# Side-chain swaps in a minibinder against a Francisella noatunensis recombinase family protein

The target is a recombinase family protein from Francisella noatunensis.

Target sequence: MSQRIGYIRVSSKNQNLDRQLEVMQKYNVEKLFQEKISARDTNREQLKELLKYTREKDVVYVESYSRLARSTADLLSLLDQFNKKGFGLCIR

Starting minibinder: PPLSFDERSLNLVARSEDGVGVFFFMFPGNDGETYVAQIERRPDSDLPPSDPDAWEVRVYRKSTAEEVPISEAIRDLLLRAALAQ

Folding the sequences together gives this model.
Amino acid sequence: MSQRIGYIRVSSKNQNLDRQLEVMQKYNVEKLFQEKISARDTNREQLKELLKYTREKDVVYVESYSRLARSTADLLSLLDQFNKKGFGLCIR
Amino acid sequence: PPLSFDERSLNLVARSEDGVGVFFFMFPGNDGETYVAQIERRPDSDLPPSDPDAWEVRVYRKSTAEEVPISEAIRDLLLRAALAQ
């Protein structure tokens, strides 16, 4: 049984949070991992927890791929992990 | 040597939820490397999504994250795969 899992990454500004939450509601996301942007922006603890939580055939929803990765190399590495674990990834 | 791969090995690994923004495929090349294709709608284009020229197609070698050149035939193949989704 697949699950719809959301990942959002926000500063304190409500407009970016509202847009990401609208995507999660539209796709009936059942479990949400929310990361708060810090001044250093190097820690991805909630993304790590998402990767541990997510099972084969689950689908991960993000508002844009820039929420997942800061570089092409990071993005390719994450896509490879999703592919090897059998996760789907849906980007708004 | 130019990039070559089995079309049947294309694996859709990410897509936009509206079906008109972006697609990512992952596939093994015949050289044994893994590649990622990014098919993305051009942001400034007035062309409809059905038009092949509305899209930018890029392929990266996963191991180096470097973009690799692709032939027109490969571009057309990747774009057809994306638009068939």
């Amino acid at each position: 049984m697949s699950q719809r899992i959301g990942y959002i990454r926000v500063s304190s500004k409500n407009q970016n949070l509202d847009r990401q939450l609208e995507v999660m509601q539209k796709y009936n996301v059942e479990k949400l991992f929310q990361e708060k942007i810090s001044a250093r922006d190097t820690n991805r603890e909630q993304l790590k927890e998402l990767l541990k939580y997510t099972r084969e055939k689950d689908v991960v929803y993000v508002e844009s791929y820039s929420r997942l990765a800061r570089s092409t190399a990071d993005l390719l590495s994450l896509l490879d992990q999703f592919n090897k674990k059998g996760f789907g990834l849906c980007i708004r | 040597p130019p990039l070559s791969f089995d079309e049947r090995s294309l694996n859709l690994v990410a897509r936009s939820e509206d079906g008109v923004g972006v697609f990512f495929f992952m596939f093994p090349g015949n050289d044994g490397e893994t590649y990622v294709a990014q098919i993305e709608r051009r942001p400034d284009s007035d062309l409809p999504p059905s038009d092949p020229d509305a899209w930018e197609v890029r392929v990266y070698r996963k191991s180096t994250a470097e973009e690799v050149p692709i032939s027109e035939a490969i571009r057309d193949l990747l774009l057809r795969a994306a638009l068939a989704q």

All structures and outcomes here are model predictions, and none has been checked by experiment.

## 1. p.Met26Ile

Met26, on the binder's second strand, rests against Leu79, Asp80 and Asn83 of a target helix. The p.Met26Ile variant is thought to leave the binder better able to bind the target, and becomes the current lead. Ile26 keeps Asp80 and Asn83 but gives up Leu79, while binder Val13 gains target Phe82. A compact, β-branched residue suits a strand and may let the sheet settle against the helix.

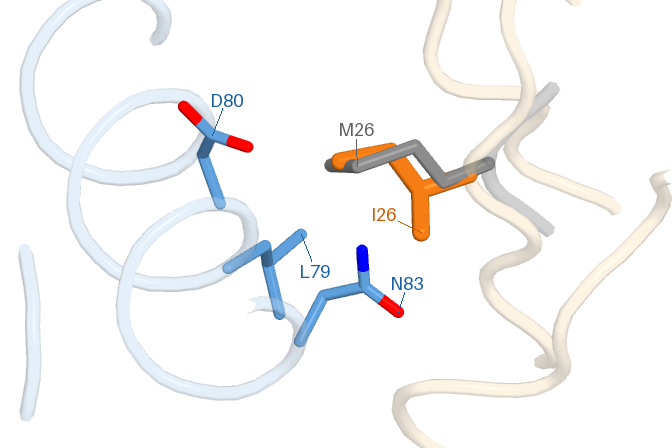
Close-up of p.Met26Ile, with the old side chain in gray, the new one in orange, and target Leu79, Asp80 and Asn83 in blue. Here and below, any dashes link polar atoms that lie close in one sampled model; the description keeps to bonds found in a majority of the models.

## 2. p.Val13Trp

Val13, on the binder's first strand, touches target Leu79, Phe82 and Asn83 and makes a backbone hydrogen bond with Leu89. The predicted outcome of p.Val13Trp is a large loss of binding. Trp13 reaches Asp80 but loses Phe82 and the backbone bond. Binder Asn11 and Arg15 also lose hydrogen bonds to Asn83 and Leu89, respectively, and Ile26 leaves Asp80. The indole probably pries the strand away from the target.

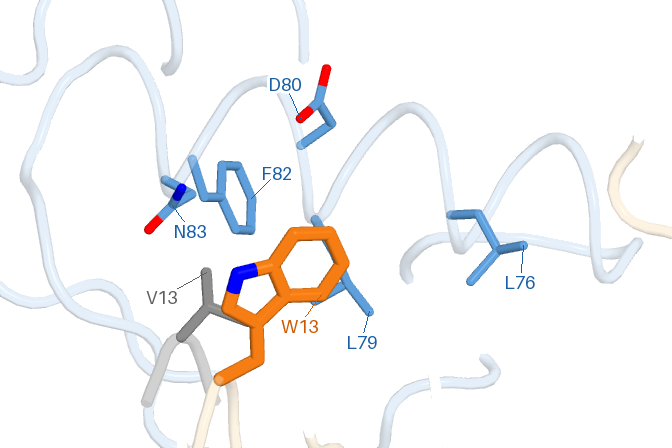
Position 13 in p.Val13Trp, with target Leu76, Leu79, Asp80, Phe82 and Asn83.

## 3. p.Arg15Trp

Binder Arg15, further along that strand, engages the target only through backbone hydrogen bonds with Leu89 and Ile91. With p.Arg15Trp applied, predicted binding is enhanced, and this variant takes over as the current lead. Trp15 keeps the strand pairing and lies across target Val59, Gly88, Leu89 and Cys90. Its broad ring likely buries a largely nonpolar patch that arginine leaves unused.

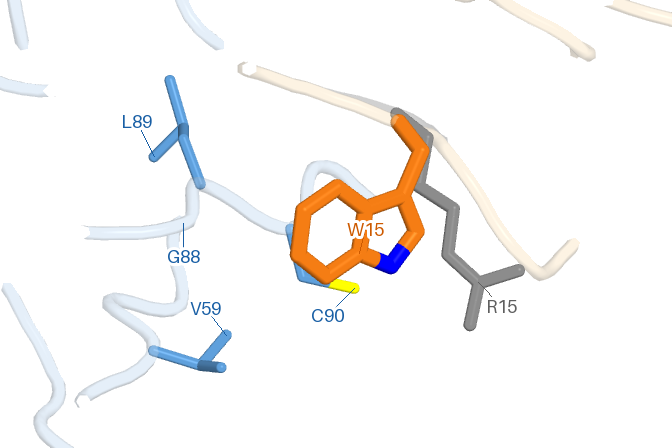
The p.Arg15Trp swap beside target Val59, Gly88, Leu89 and Cys90.

## 4. p.Lys62Gln

Lys62, in a binder loop, leans on target Leu76 and Asp80 and forms a salt bridge with the latter. Engineered into the current lead, p.Lys62Gln is expected to preserve binding, so lysine stays. Gln62 touches both residues without the salt bridge, suggesting that the charge pair adds little.

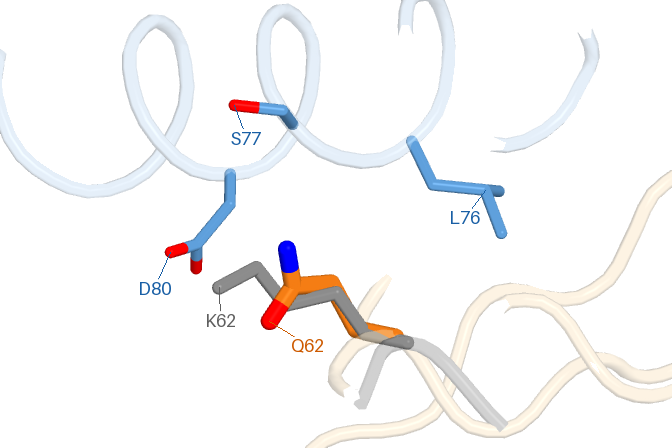
Close-up of p.Lys62Gln with target Leu76, Ser77 and Asp80.

## 5. p.Trp15Phe

Binder Trp15 covers target Val59, Gly88, Leu89 and Cys90. Swapping in p.Trp15Phe is predicted to give a weaker binder, and tryptophan is retained. Phe15 holds the backbone bonds and still meets Leu89 and Cys90, but misses Val59 and Gly88. The smaller ring apparently covers too little of the patch.

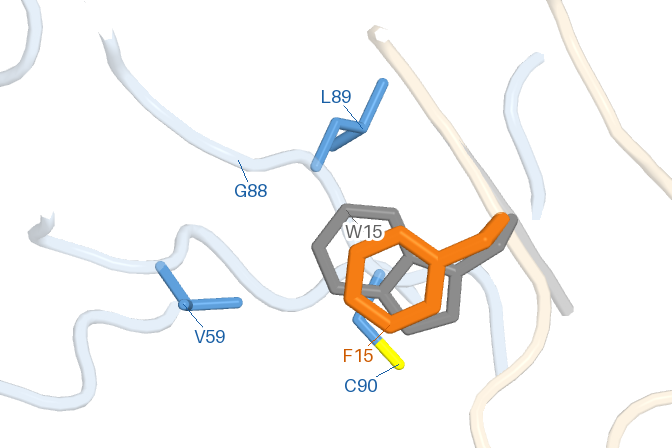
The p.Trp15Phe swap against target Val59, Gly88, Leu89 and Cys90.

## 6. p.Asn11His

Asn11, on the binder's first strand, hydrogen-bonds to target Asn83. The p.Asn11His variant is thought to bind about as well as the current lead and is not kept. His11 only grazes Asn83, so that bond seems dispensable, perhaps because water can satisfy the same polar groups.

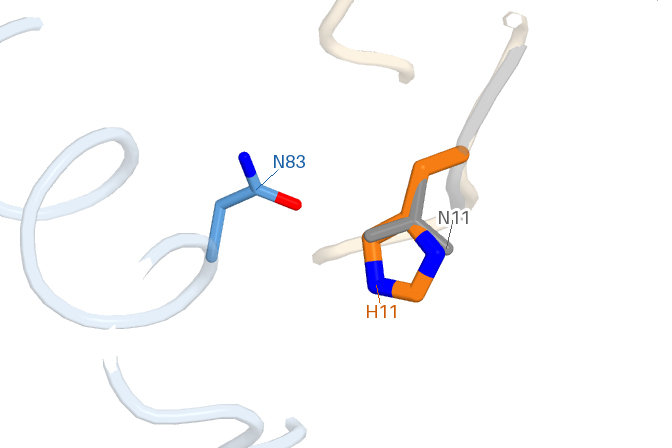
Position 11 in p.Asn11His, next to target Asn83.

## 7. p.Phe24Leu

Phe24, on the binder's second strand, sits among target Tyr65, Leu75, Leu79 and Ile91. The computed outcome of p.Phe24Leu is essentially no change in binding, and the current lead stands. Leu24 keeps only Tyr65 and Leu79, and binder Lys62 ends up near the like-charged target Lys84. The ring seems to matter less than its hydrophobic surroundings suggest.

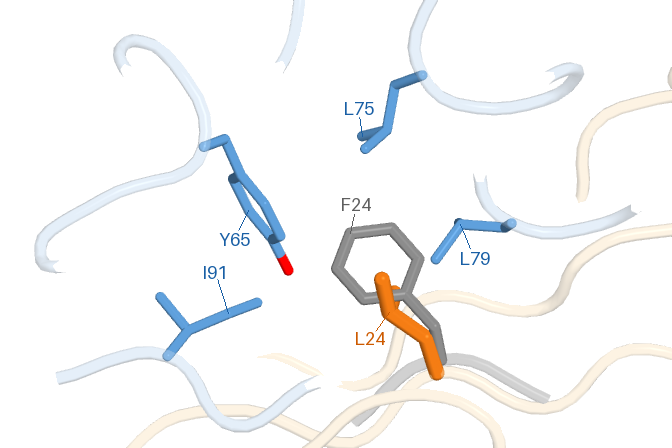
Close-up of p.Phe24Leu among target Tyr65, Leu75, Leu79 and Ile91.

## 8. p.Glu17Asp

Glu17, in the loop after the binder's first strand, lies against target Tyr27 and Cys90. With p.Glu17Asp applied, binding is predicted to hold steady, and glutamate remains. The shorter Asp17 loses Cys90 but stays against Tyr27 and hydrogen-bonds to it, plausibly an even trade.

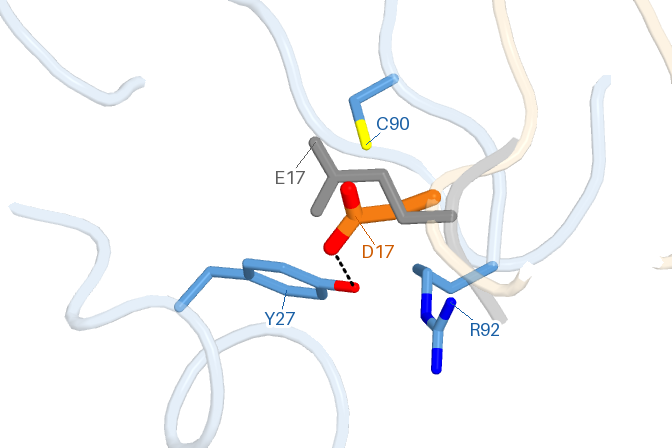
The p.Glu17Asp swap with target Tyr27, Cys90 and Arg92.

## 9. p.Asp18Phe

Asp18, in the same binder loop, forms salt bridges with target Lys26 and Arg92 and rests against the arginine. Introduced into the current lead, p.Asp18Phe preserves modelled binding and is not adopted. Phe18 finds no lasting contact with the target. The salt bridges may repay little more than the cost of stripping water from their charges.

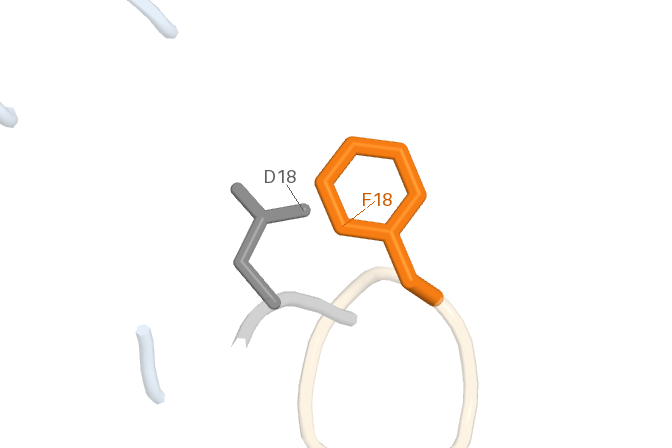
Close-up of p.Asp18Phe, with the old binder laid onto the new pose and no target residue near enough to draw.

## 10. p.Trp15Val

Binder Trp15 combines backbone pairing with a ring spread over target Val59 and Gly88 to Cys90. Swapping in p.Trp15Val is expected to give a much weaker binder. Val15 keeps the backbone bonds but none of the side-chain packing, and binder Val13 loses target Phe82. Binder Glu17 gains a salt bridge to target Lys26 and a hydrogen bond to Tyr27, which do not make up the difference. Together with the arginine and phenylalanine results, this points to coverage of the patch as the reason tryptophan is favored.

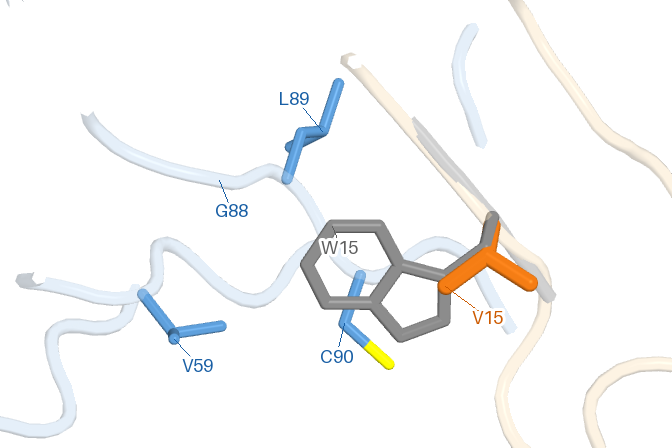
Position 15 in p.Trp15Val, facing target Val59, Gly88, Leu89 and Cys90.

## 11. p.Asp18Glu

This swap lengthens binder Asp18, the partner of target Lys26 and Arg92, while keeping its charge. The p.Asp18Glu variant is thought to be about as able to bind as the current lead, which stays in place. Glu18 merely brushes both residues, again suggesting that the salt bridges are optional.

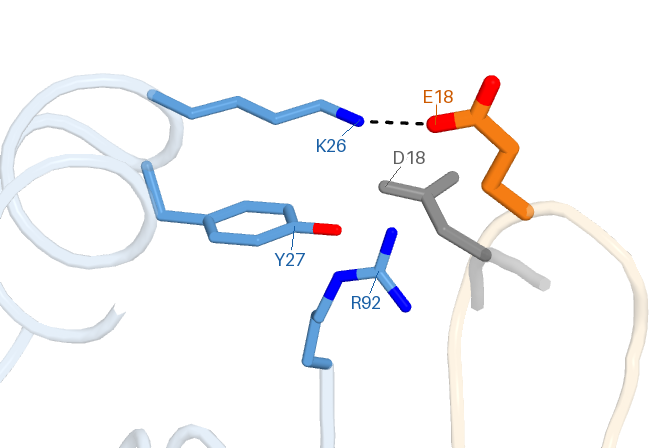
The p.Asp18Glu swap near target Lys26, Tyr27 and Arg92.

## 12. p.Asp18Asn

Here binder Asp18 keeps its shape but loses the charge that pairs with target Lys26 and Arg92. The predicted outcome of p.Asp18Asn is no real change in binding, so aspartate stays. Asn18 makes only glancing contact with Lys26, Tyr27 and Arg92. With aromatic, acidic and neutral polar replacements faring alike, this position appears permissive.

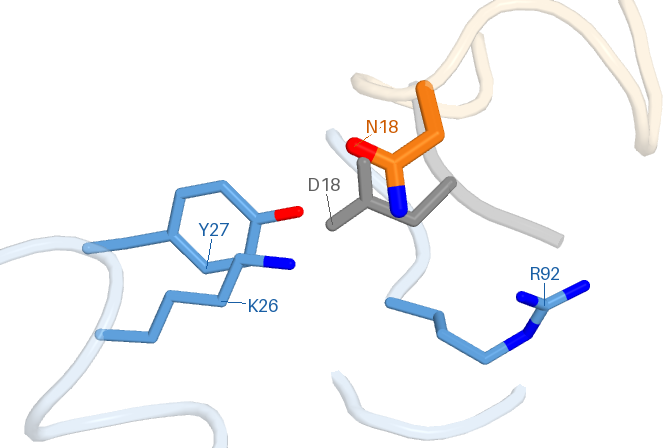
Close-up of p.Asp18Asn with target Lys26, Tyr27 and Arg92.

## 13. p.Phe25Leu

Phe25, on the binder's second strand, has no consistent contact with the target. With p.Phe25Leu applied, binding is presumably maintained, going by the prediction, and the current lead is unchanged. Leu25 is also out of contact. Side chains alternate faces along a strand, so this one likely points away from the surface used by binder residues 24 and 26.

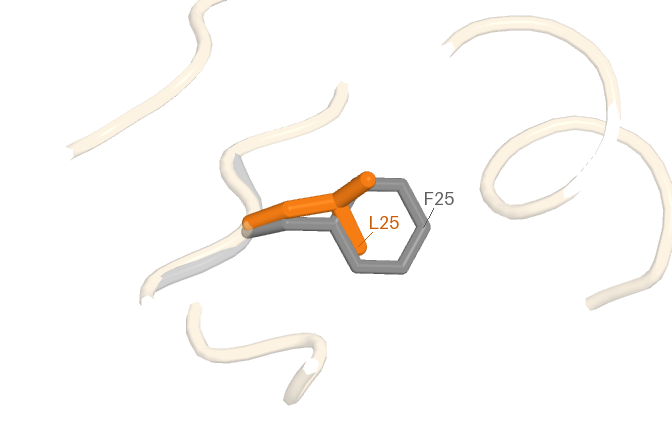
The p.Phe25Leu swap, with no target residue close enough to show.

## 14. p.Lys62Ile

Binder Lys62 contacts target Leu76 and forms a salt bridge with Asp80. Built into the current lead, p.Lys62Ile is computed to preserve binding and is not carried forward. Ile62 touches Asp80 alone and cannot pair with its charge. As with glutamine, the result implies that this loop needs no positive charge here.

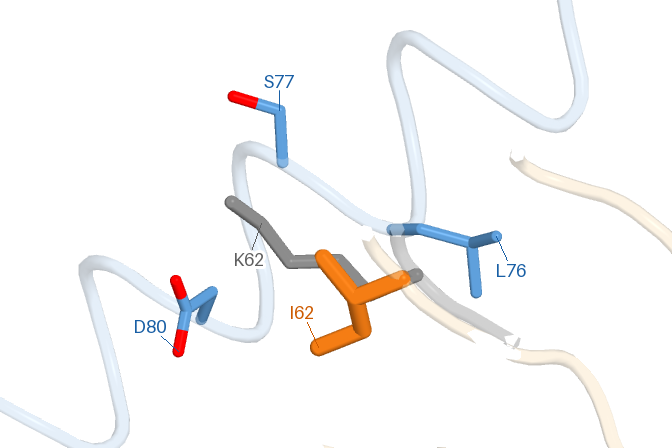
Position 62 in p.Lys62Ile, with target Leu76, Ser77 and Asp80.

## 15. p.Ala14Met

Ala14, on the binder's first strand, tucks against target Leu89. Swapping in p.Ala14Met is predicted to give a weaker binder, so alanine is retained. Met14 extends to Tyr65, Leu79 and Cys90 as well, but binder Val13 loses Phe82, Glu17 loses Cys90 and Phe24 loses Ile91. The long side chain probably wins its contacts by crowding its neighbors off the target.

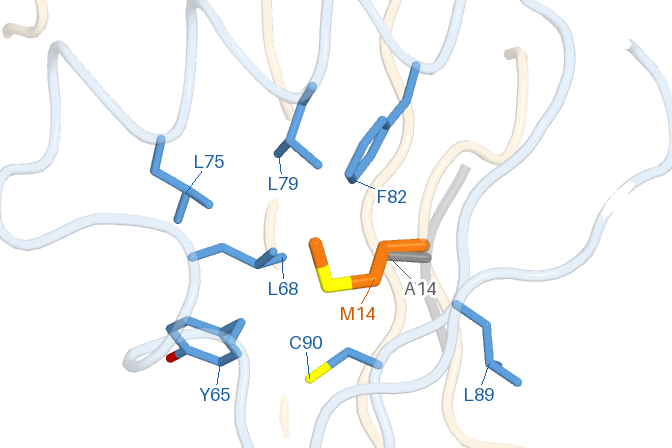
Close-up of p.Ala14Met among target residues including Tyr65, Leu79, Leu89 and Cys90.

## 16. p.Val22Met

Val22, on the binder's second strand, only just reaches target Ile91. The p.Val22Met variant is thought to bind about equally well and does not replace the current lead. Met22 settles against Tyr65 and Ile91, while binder Gln38 loses its hydrogen bond to Tyr65. The gain and loss may cancel.

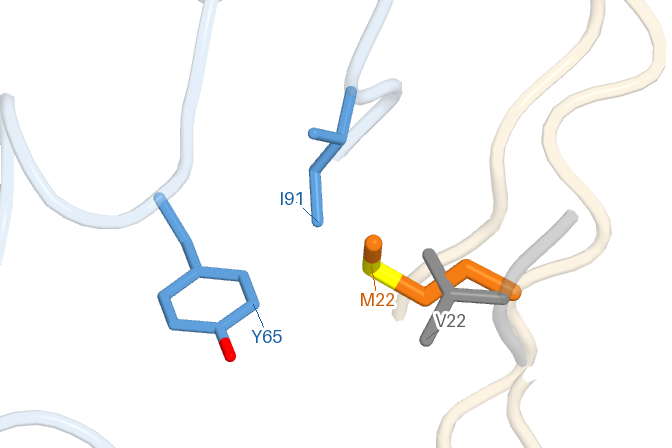
The p.Val22Met swap beside target Tyr65 and Ile91.

## 17. p.Phe24Ala

This swap removes the ring that binder Phe24 places among target Tyr65, Leu75, Leu79 and Ile91. The modelled outcome of p.Phe24Ala is little change in binding, and phenylalanine stays. Ala24 scarcely reaches Tyr65 and Leu79, and binder Gln38 loses its bond to Tyr65, although binder Val22 now meets that tyrosine. The result agrees with the leucine variant, but the contacts do not explain why so much packing is expendable.

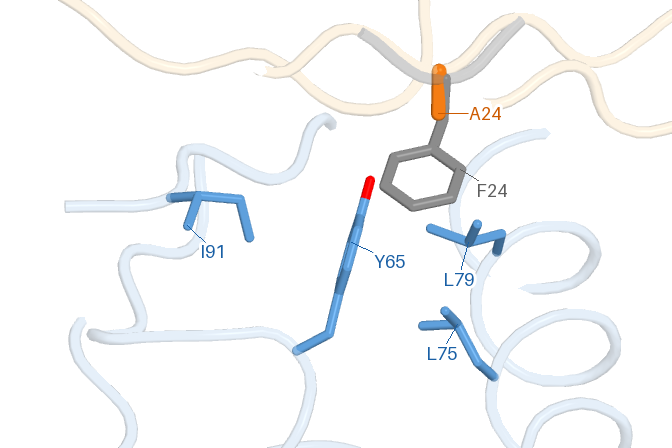
Position 24 in p.Phe24Ala, with target Tyr65, Leu75, Leu79 and Ile91.

## 18. p.Ile26Tyr

Binder Ile26 sits against Asp80 and Asn83 on the target helix. With p.Ile26Tyr applied, predicted binding is sharply reduced. Tyr26 adds contact with Leu79 and hydrogen-bonds to the backbone of Leu76 and Asp80, and binder Glu40 meets Tyr65. However, binder Val13 loses both Leu79 and Phe82, and Lys62 comes close to the like-charged target Lys84. Across methionine, isoleucine and tyrosine, a larger residue here seems to interfere more with seating Val13.

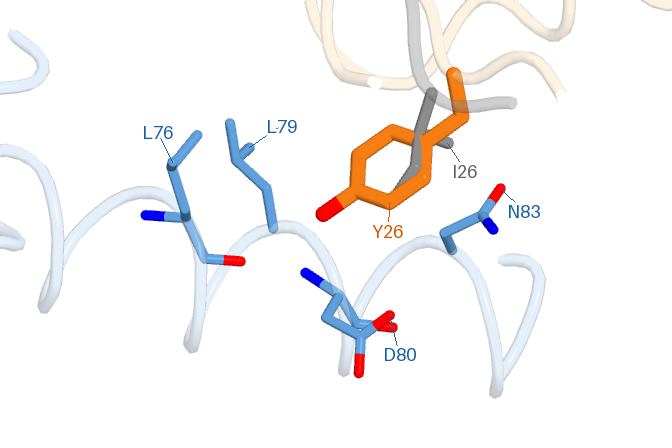
Close-up of p.Ile26Tyr with target Leu76, Leu79, Asp80 and Asn83.

## What this target wants from a binder

The best design overall is p.Arg15Trp/p.Met26Ile. It has a confidently modelled interface and is predicted to bind far better than the starting minibinder.

Final sequence: PPLSFDERSLNLVAWSEDGVGVFFFIFPGNDGETYVAQIERRPDSDLPPSDPDAWEVRVYRKSTAEEVPISEAIRDLLLRAALAQ

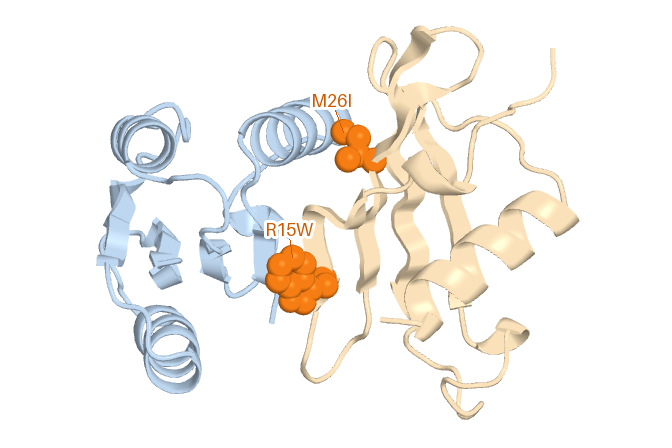
The final complex, with the target in pale blue, the binder in pale orange and the side chains that differ from the start as orange spheres.

The predictions favor a binder strand that pairs with the target's backbone at Leu89 and Ile91 and carries a broad aromatic at position 15. Tryptophan, spanning target Val59 to one side and Gly88 to Cys90 along the strand, does better than arginine, phenylalanine or valine. Around it, they favor compact nonpolar binder residues: Ala14 against Leu89, Val13 against Leu79, Phe82 and Asn83, and Ile26 against Asp80 and Asn83.

Binder positions 11, 17, 18, 22, 24, 25 and 62 tolerate the single swaps tried, including those that remove salt bridges. Binder Val36, Tyr60 and Ala65 also meet the target helix, but are never varied, so their importance is unknown.

The changes to avoid, on these predictions, are shrinking the side chain at binder position 15 and adding bulk at 13, 14 or 26, where new contacts come at the expense of neighboring ones.